Scientist: A lone glutamine stands just past an alanine-rich helix at this site on a bacterial urease-associated protein. The target sequence is MLELRPTCEHCNTALPPASLQARICSFECTFCATCADTVLGNVCPNCGGGFAPRPIRPAHNWRNGNHLGNHPASAAVRHRPADPVSHAALAAALQAVPPGLR

The starting 84-residue minibinder is YRRELERFARELRSVSPKDVASLLRRFRRFMYRVLREKRGKFKEEDVRLALLGIENMVRLAESGEYEMAELRRRFEYLKIFAMA

Computed backbone of the complex, before any changes:
Amino acid sequence: MLELRPTCEHCNTALPPASLQARICSFECTFCATCADTVLGNVCPNCGGGFAPRPIRPAHNWRNGNHLGNHPASAAVRHRPADPVSHAALAAALQAVPPGLR
Amino acid sequence: YRRELERFARELRSVSPKDVASLLRRFRRFMYRVLREKRGKFKEEDVRLALLGIENMVRLAESGEYEMAELRRRFEYLKIFAMA
């Protein structure tokens, strides 16, 4: 099940479940749109993959009990800012490569 | 290295399309010197990735299939090695 992480792993800004600013990689590393677009250059520092907008888990039970009431967001903060040198190397290699070809 | 980086940045801002590949080959030579002179300062994985990024940058410039903003962003990433 998709883990809804509470903050951006780089800058630690809050990313509540309703936020439209959360971005995730395929391994669910979570960043705000600003960090994803700027310091990270749309290259995940942990896998090299691309980012997508995080899907919204609804607050209300529209169907089947699939909502935040039954499936709450994670409270576990993961603040691990990207290392600037290591990320510069990774982004220099991958940024111009379309994510599907990485 | 700061003076050399400022020179490359200035040239990259004003370079004509016909001269982009030549400029980036000069930048490649500069970066190989930086990585050689700073041998041991960086993780080997990061050096390998930086070298790959440099070669891809030159390959793109030689192909003619690039956006200048993309090349400038790569320059910004790679210059970190000279500044570190």

Colleague: The structures and outcomes here are all computed, and none is confirmed by experiment. Each candidate carries mutations in the binder and is compared with the baseline, the best design so far.

Scientist: What does F81Y do, in the binder's fourth helix?

Colleague: The starting design has no reliable placement on the target, so Phe81 has no contacts to describe. The candidate ranks lower and is dropped. Its placement is also uncertain, leaving the result unexplained.

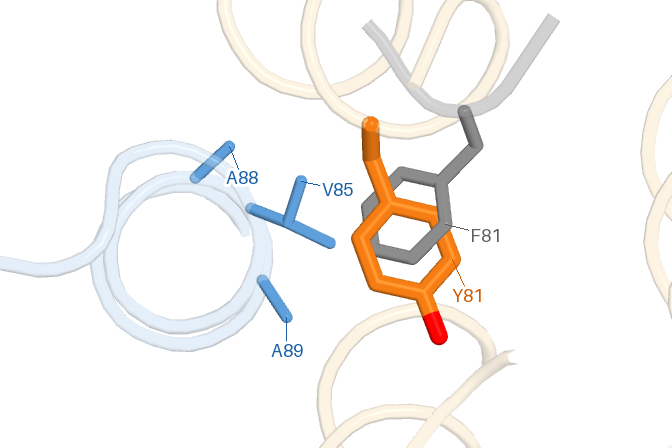
F81Y near target Val85, Ala88 and Ala89, with the old side chain gray, the new one orange and target residues blue. Dashes in these pictures mark polar contacts in a single prediction; the discussion ignores those that don't recur across predictions.

Scientist: And F81M, replacing the same phenylalanine?

Colleague: This is a better predicted binder and becomes the baseline. The complex now has a credible arrangement, with Met81 against target Val85 and Ala89. A flexible chain may fit these small hydrophobic groups more easily than a rigid ring.

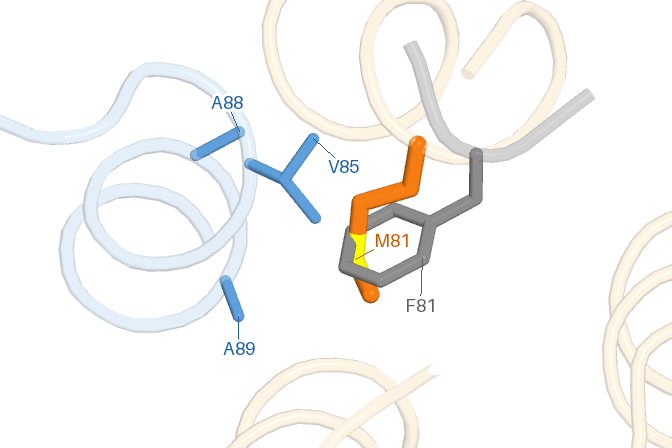
F81M with target Val85, Ala88 and Ala89.

Scientist: What about R74L with I80S?

Colleague: In that same helix, Arg74 rests on target Ala92 and hydrogen-bonds to its backbone, while Ile80 lies against target Ala88. The pair ranks far lower and is discarded. The binder loses its defined position. Leucine's side chain cannot hydrogen-bond and serine offers little hydrophobic surface, so either could be responsible.

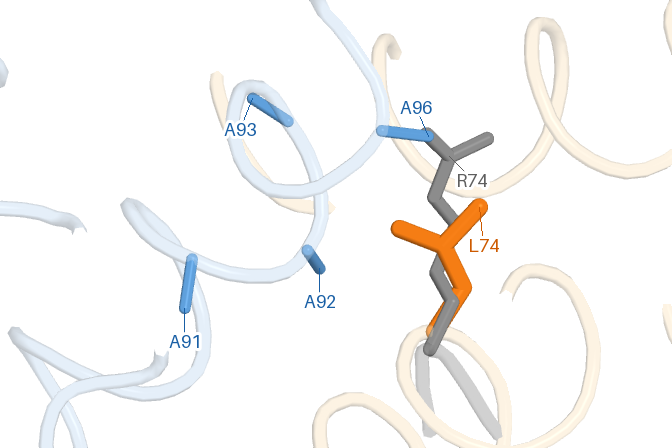
R74L laid onto the earlier design's pose, with target Ala91, Ala92, Ala93 and Ala96.

Scientist: How does G53F fare in the third helix?

Colleague: Gly53 just grazes target Ala92 and Ala93. The mutation is expected to reduce affinity sharply, so glycine stays. No dependable docking remains, probably because a ring cannot fit where the helices approach so closely.

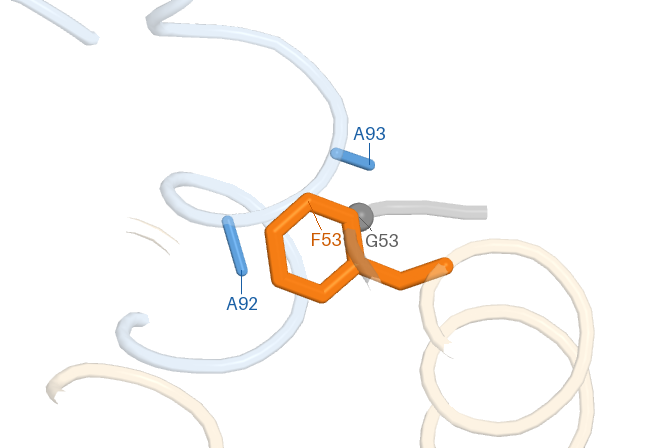
G53F with target Ala92 and Ala93.

Scientist: And N56V, a turn further along?

Colleague: Asn56 brushes target Ala93. Valine is predicted to be very harmful and is rejected. The placement becomes uncertain, perhaps because valine lacks the polar amide and is branched close to the backbone.

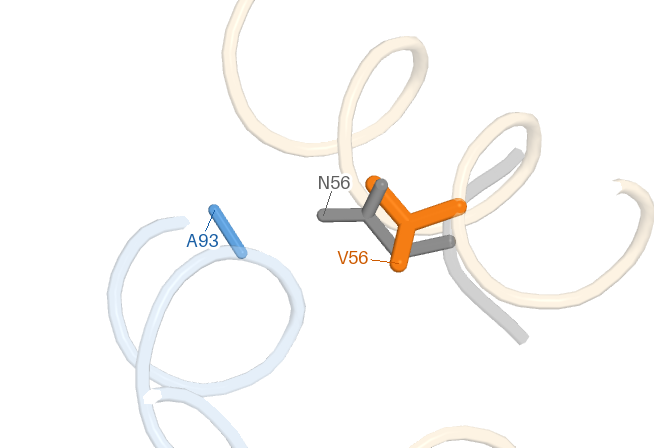
N56V with target Ala93.

Scientist: What happens with R74N?

Colleague: Arg74 has its contact and backbone hydrogen bond with target Ala92. This candidate ranks far higher and is the new baseline. Asn74 keeps both, and also touches and hydrogen-bonds to target Gln95. The backbone of binder Glu70 gains a bond to Gln95, while binder Arg73 loses contact with it. The shorter polar side chain seems to allow a closer network around the glutamine.

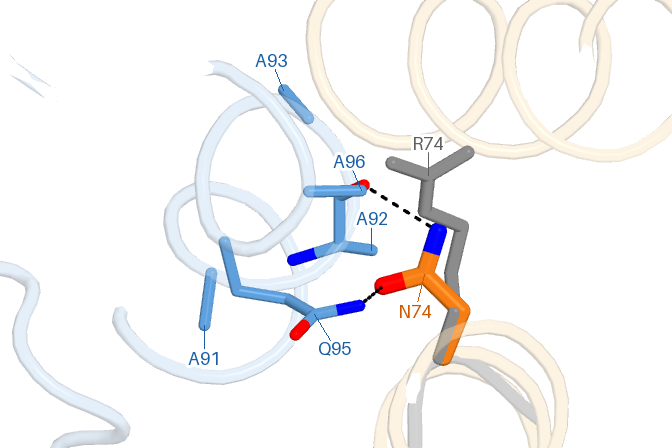
R74N with target Ala91, Ala92, Ala93, Gln95 and Ala96.

Scientist: What of L60K, in the third helix?

Colleague: Leu60 only skims target Ala96. The ranking is essentially unchanged, and leucine stays. Lys60 hydrogen-bonds to that alanine's backbone, but at the rim, competition from water may cancel the benefit.

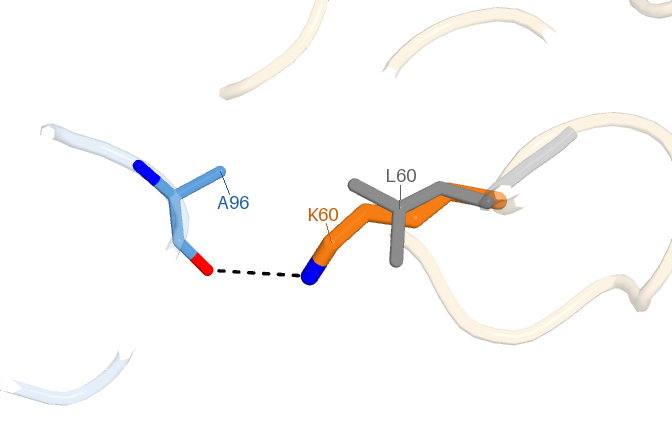
L60K with target Ala96.

Scientist: And E67S together with E70T?

Colleague: Glu67, in a loop, has no lasting target contact. Glu70, in the fourth helix, lies against target Ala96 and bonds to target Gln95 through its own backbone. The pair is expected to enhance affinity, and both are carried forward. The contacts stay the same, so they don't explain the gain. Removing negative charge might help, but neither mutation can be credited alone.

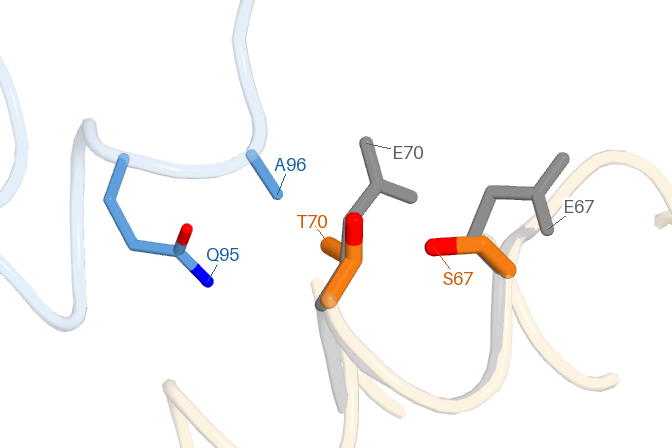
E70T and E67S with target Gln95 and Ala96.

Scientist: How about L24M with F75Y?

Colleague: Leu24, in the second helix, and Phe75, in the fourth, make no persistent contact with the target. The pair is predicted to be harmless but brings no gain, so it is left out. The new residues also stay off the interface, and although binder Asn74 stops resting on target Ala92, that appears to cost little.

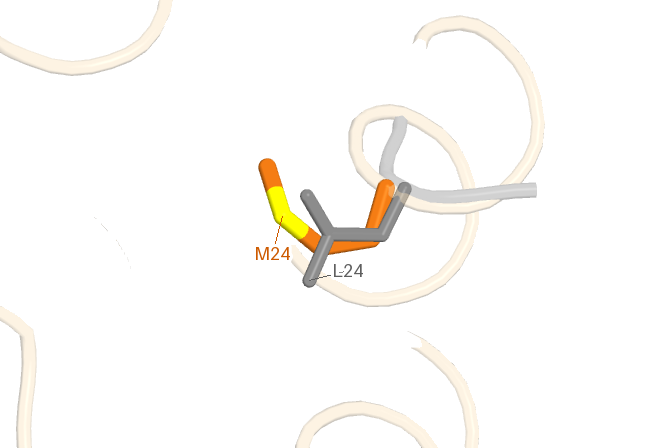
L24M, with no target residue close enough to draw.

Scientist: And G40S, in the second helix?

Colleague: Gly40 doesn't engage the target. The candidate ranks about level, and the baseline stands. Serine makes no steady contact either, which likely explains the indifference.

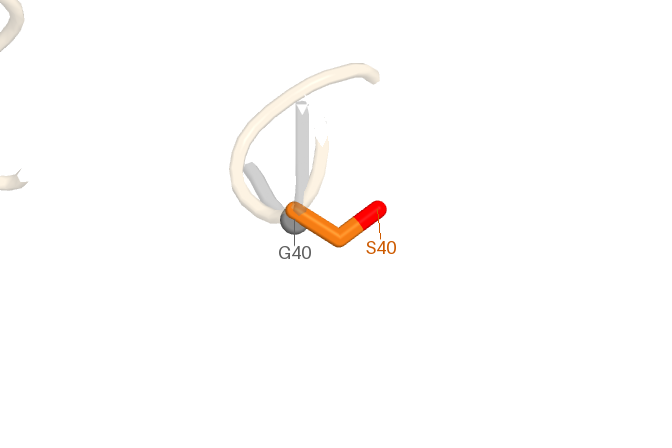
G40S, with no target residue near enough to show.

Scientist: What do L49H and L78A do together?

Colleague: Leu49, in the third helix, covers target Ala89, Leu90 and Ala93, and Leu78, in the fourth, meets target Ala92. The result is a far poorer predicted binder, and both leucines stay. His49 misses Ala93, and Ala78 no longer reaches the target. Binder Asp46 also leaves target Ala89, and binder Tyr77 loses its hydrogen bonds to the backbone of target Thr38 and Val39. Thinning the hydrophobic center may unsettle the edges, though the two effects can't be separated.

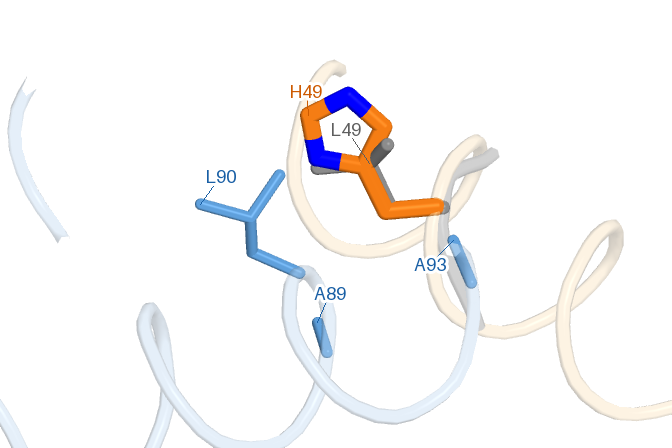
L49H with target Ala89, Leu90 and Ala93.

Scientist: What about E6A with A84Q?

Colleague: Glu6, in the first helix, has no regular target contact, and Ala84, at the binder's tail, grazes target Val85. Predicted affinity hardly moves, so neither is kept. Ala6 stays off the interface and Gln84 leans on Val85, a contact that may be too peripheral to matter.

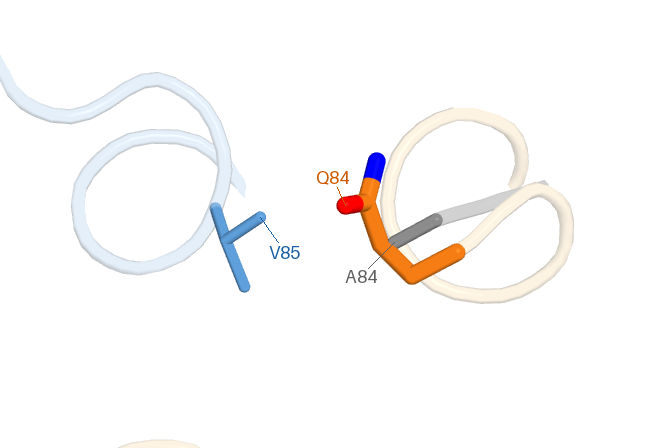
A84Q with target Val85.

Scientist: What if M81F restores the original residue?

Colleague: Met81 currently sits against target Ala89. The reversal ranks lower, so methionine remains. Phe81 touches target Val85, Ala88 and Ala89, and binder Ile80 gains contact with Val85. The wider contact doesn't explain the decline, but as in the earlier comparisons, a ring seems to fit less comfortably here.

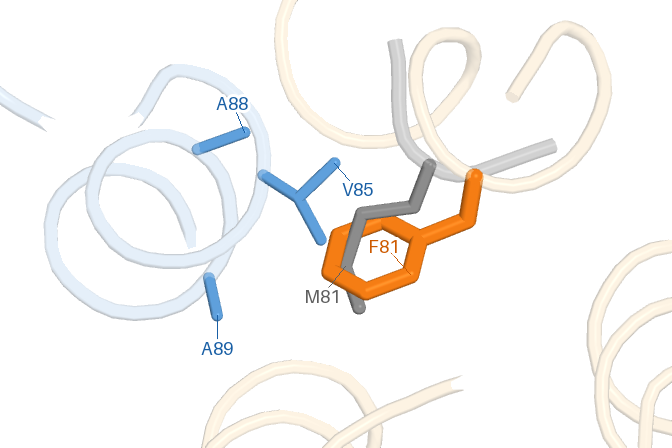
M81F with target Val85, Ala88 and Ala89.

Scientist: And A50R, in the third helix?

Colleague: Ala50 makes glancing contact with target Ala89. Arginine is expected to reduce affinity greatly and is not adopted. It only brushes target Val85 and Ala89. Binder Ile80, Met81 and Ala84 gain contacts, but binder Phe42 leaves Val85 and binder Asp46 loses its contact and hydrogen bond with target Ser86. The long, charged side chain probably pries this end of the interface out of position.

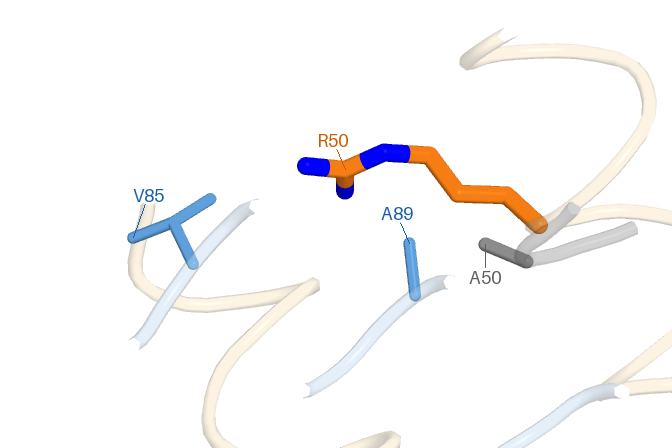
A50R with target Val85 and Ala89.

Scientist: How does K43R compare?

Colleague: Lys43, in the loop before the third helix, lightly touches target Ser86. The swap is predicted to be neutral, and lysine stays. Arg43 has the same charge and the same faint contact, so little seems to change.

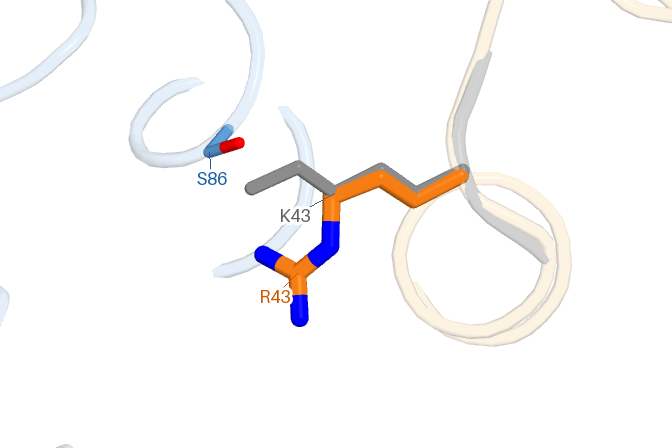
K43R with target Ser86.

Scientist: And F42I combined with G53F?

Colleague: Phe42, in that loop, rests on target Val85, and Gly53 still skims target Ala92 and Ala93. This candidate ranks far lower and is set aside. It has no trustworthy placement. G53F had that effect alone on an earlier baseline, so this says little about Ile42.

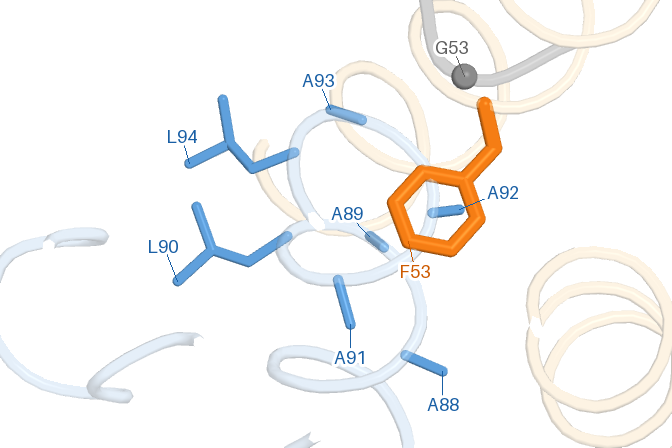
G53F laid onto the earlier design's pose, with target residues Ala88 through Leu94.

Scientist: What does L52Q do in the third helix?

Colleague: Leu52 lies against target Ala93. The candidate ranks about the same, leaving the baseline as it is. Gln52 keeps the contact, suggesting that the carbon portion of either side chain is enough.

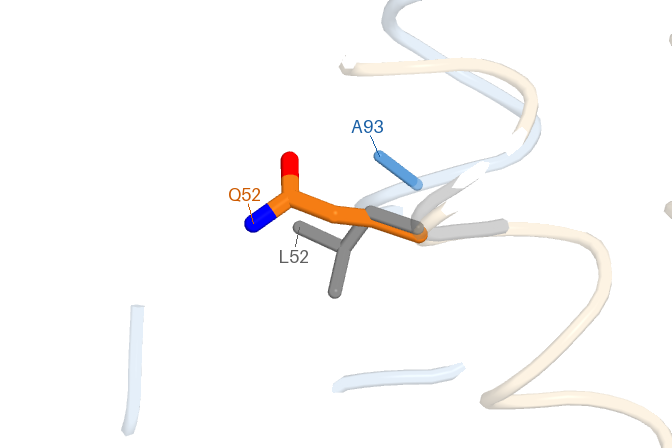
L52Q with target Ala93.

Scientist: What about T70R with R73Y?

Colleague: Thr70 touches target Ala96, and its backbone bonds to target Gln95. Arg73, a turn along, is again in contact with Gln95 in this baseline and hydrogen-bonds to the backbone of target Asp37. The pair is predicted to be very harmful and is dropped. Arg70 keeps Ala96 and bonds to Gln95's backbone, while Tyr73 only grazes Gln95 and loses Asp37. That lost link is a plausible cause, though Arg70 may contribute.

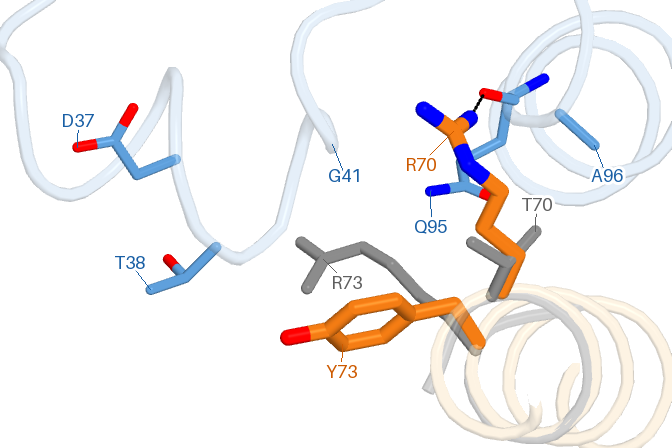
T70R and R73Y with target Asp37, Thr38, Gly41, Gln95 and Ala96.

Scientist: And D46F, in the third helix?

Colleague: Asp46 touches target Ser86 and Ala89 and hydrogen-bonds to the serine. The candidate is a poorer predicted binder, so aspartate stays. Phe46 keeps both contacts but cannot make the bond, which likely accounts for the drop.

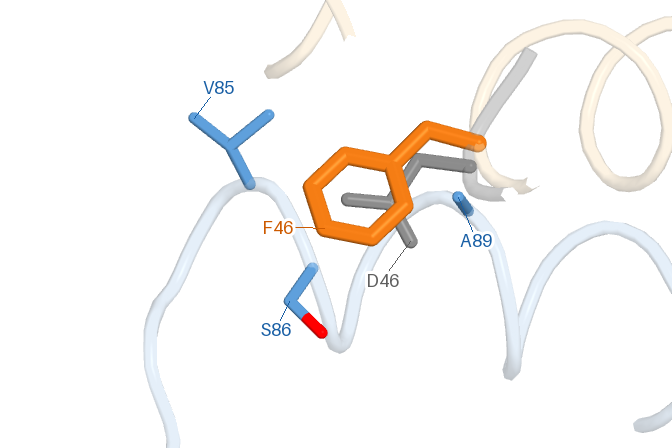
D46F with target Val85, Ser86 and Ala89.

Scientist: Which design is best overall?

Colleague: The one carrying F81M, R74N, E67S and E70T, which ranks far higher than the start and has a confidently predicted interface. Its sequence is YRRELERFARELRSVSPKDVASLLRRFRRFMYRVLREKRGKFKEEDVRLALLGIENMVRLAESGEYSMATLRRNFEYLKIMAMA

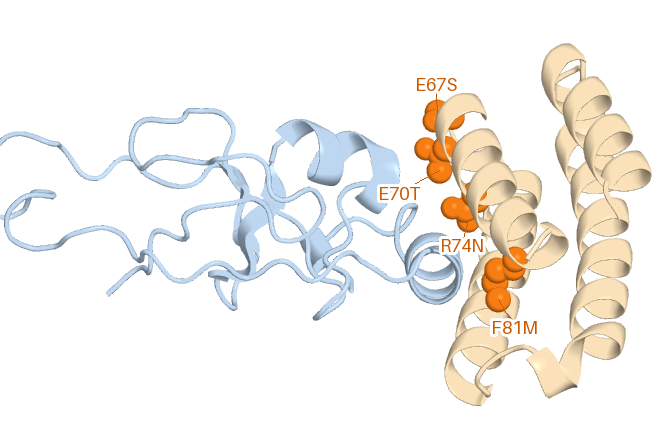
The final complex, with the target pale blue, the binder pale orange and side chains that differ from the start as orange spheres.

Scientist: So what does this target want from a binder?

Colleague: The predictions favor a close hydrophobic fit along its alanine-rich helix, supplied by binder Phe42, Leu49, Leu78, Ile80 and Met81, with methionine preferred over aromatic rings at 81. Binder position 52 accepts leucine or glutamine, while Ala50 and Gly53 appear to need to stay small.

Around that center, they favor well-placed hydrogen bonds. Binder Asp46 pairs with target Ser86, and binder Asn74 with target Gln95 and the Ala92 backbone. In the final model, binder Asn56 reaches the target's backbone at Ala93, and binder Arg73 at Asp37. Binder Tyr77 bonds to the backbone of target Thr38, Val39 and Gly41 while lying across Ala88, Ala91, Ala92 and Gln95. Binder Ser67 and Thr70 are favored as a pair over glutamates.

The predictions argue against bulk where the helices meet and against replacing the binder's hydrogen-bonding side chains with hydrophobic ones. Extra contacts at the rim, on their own, bring no expected gain in affinity.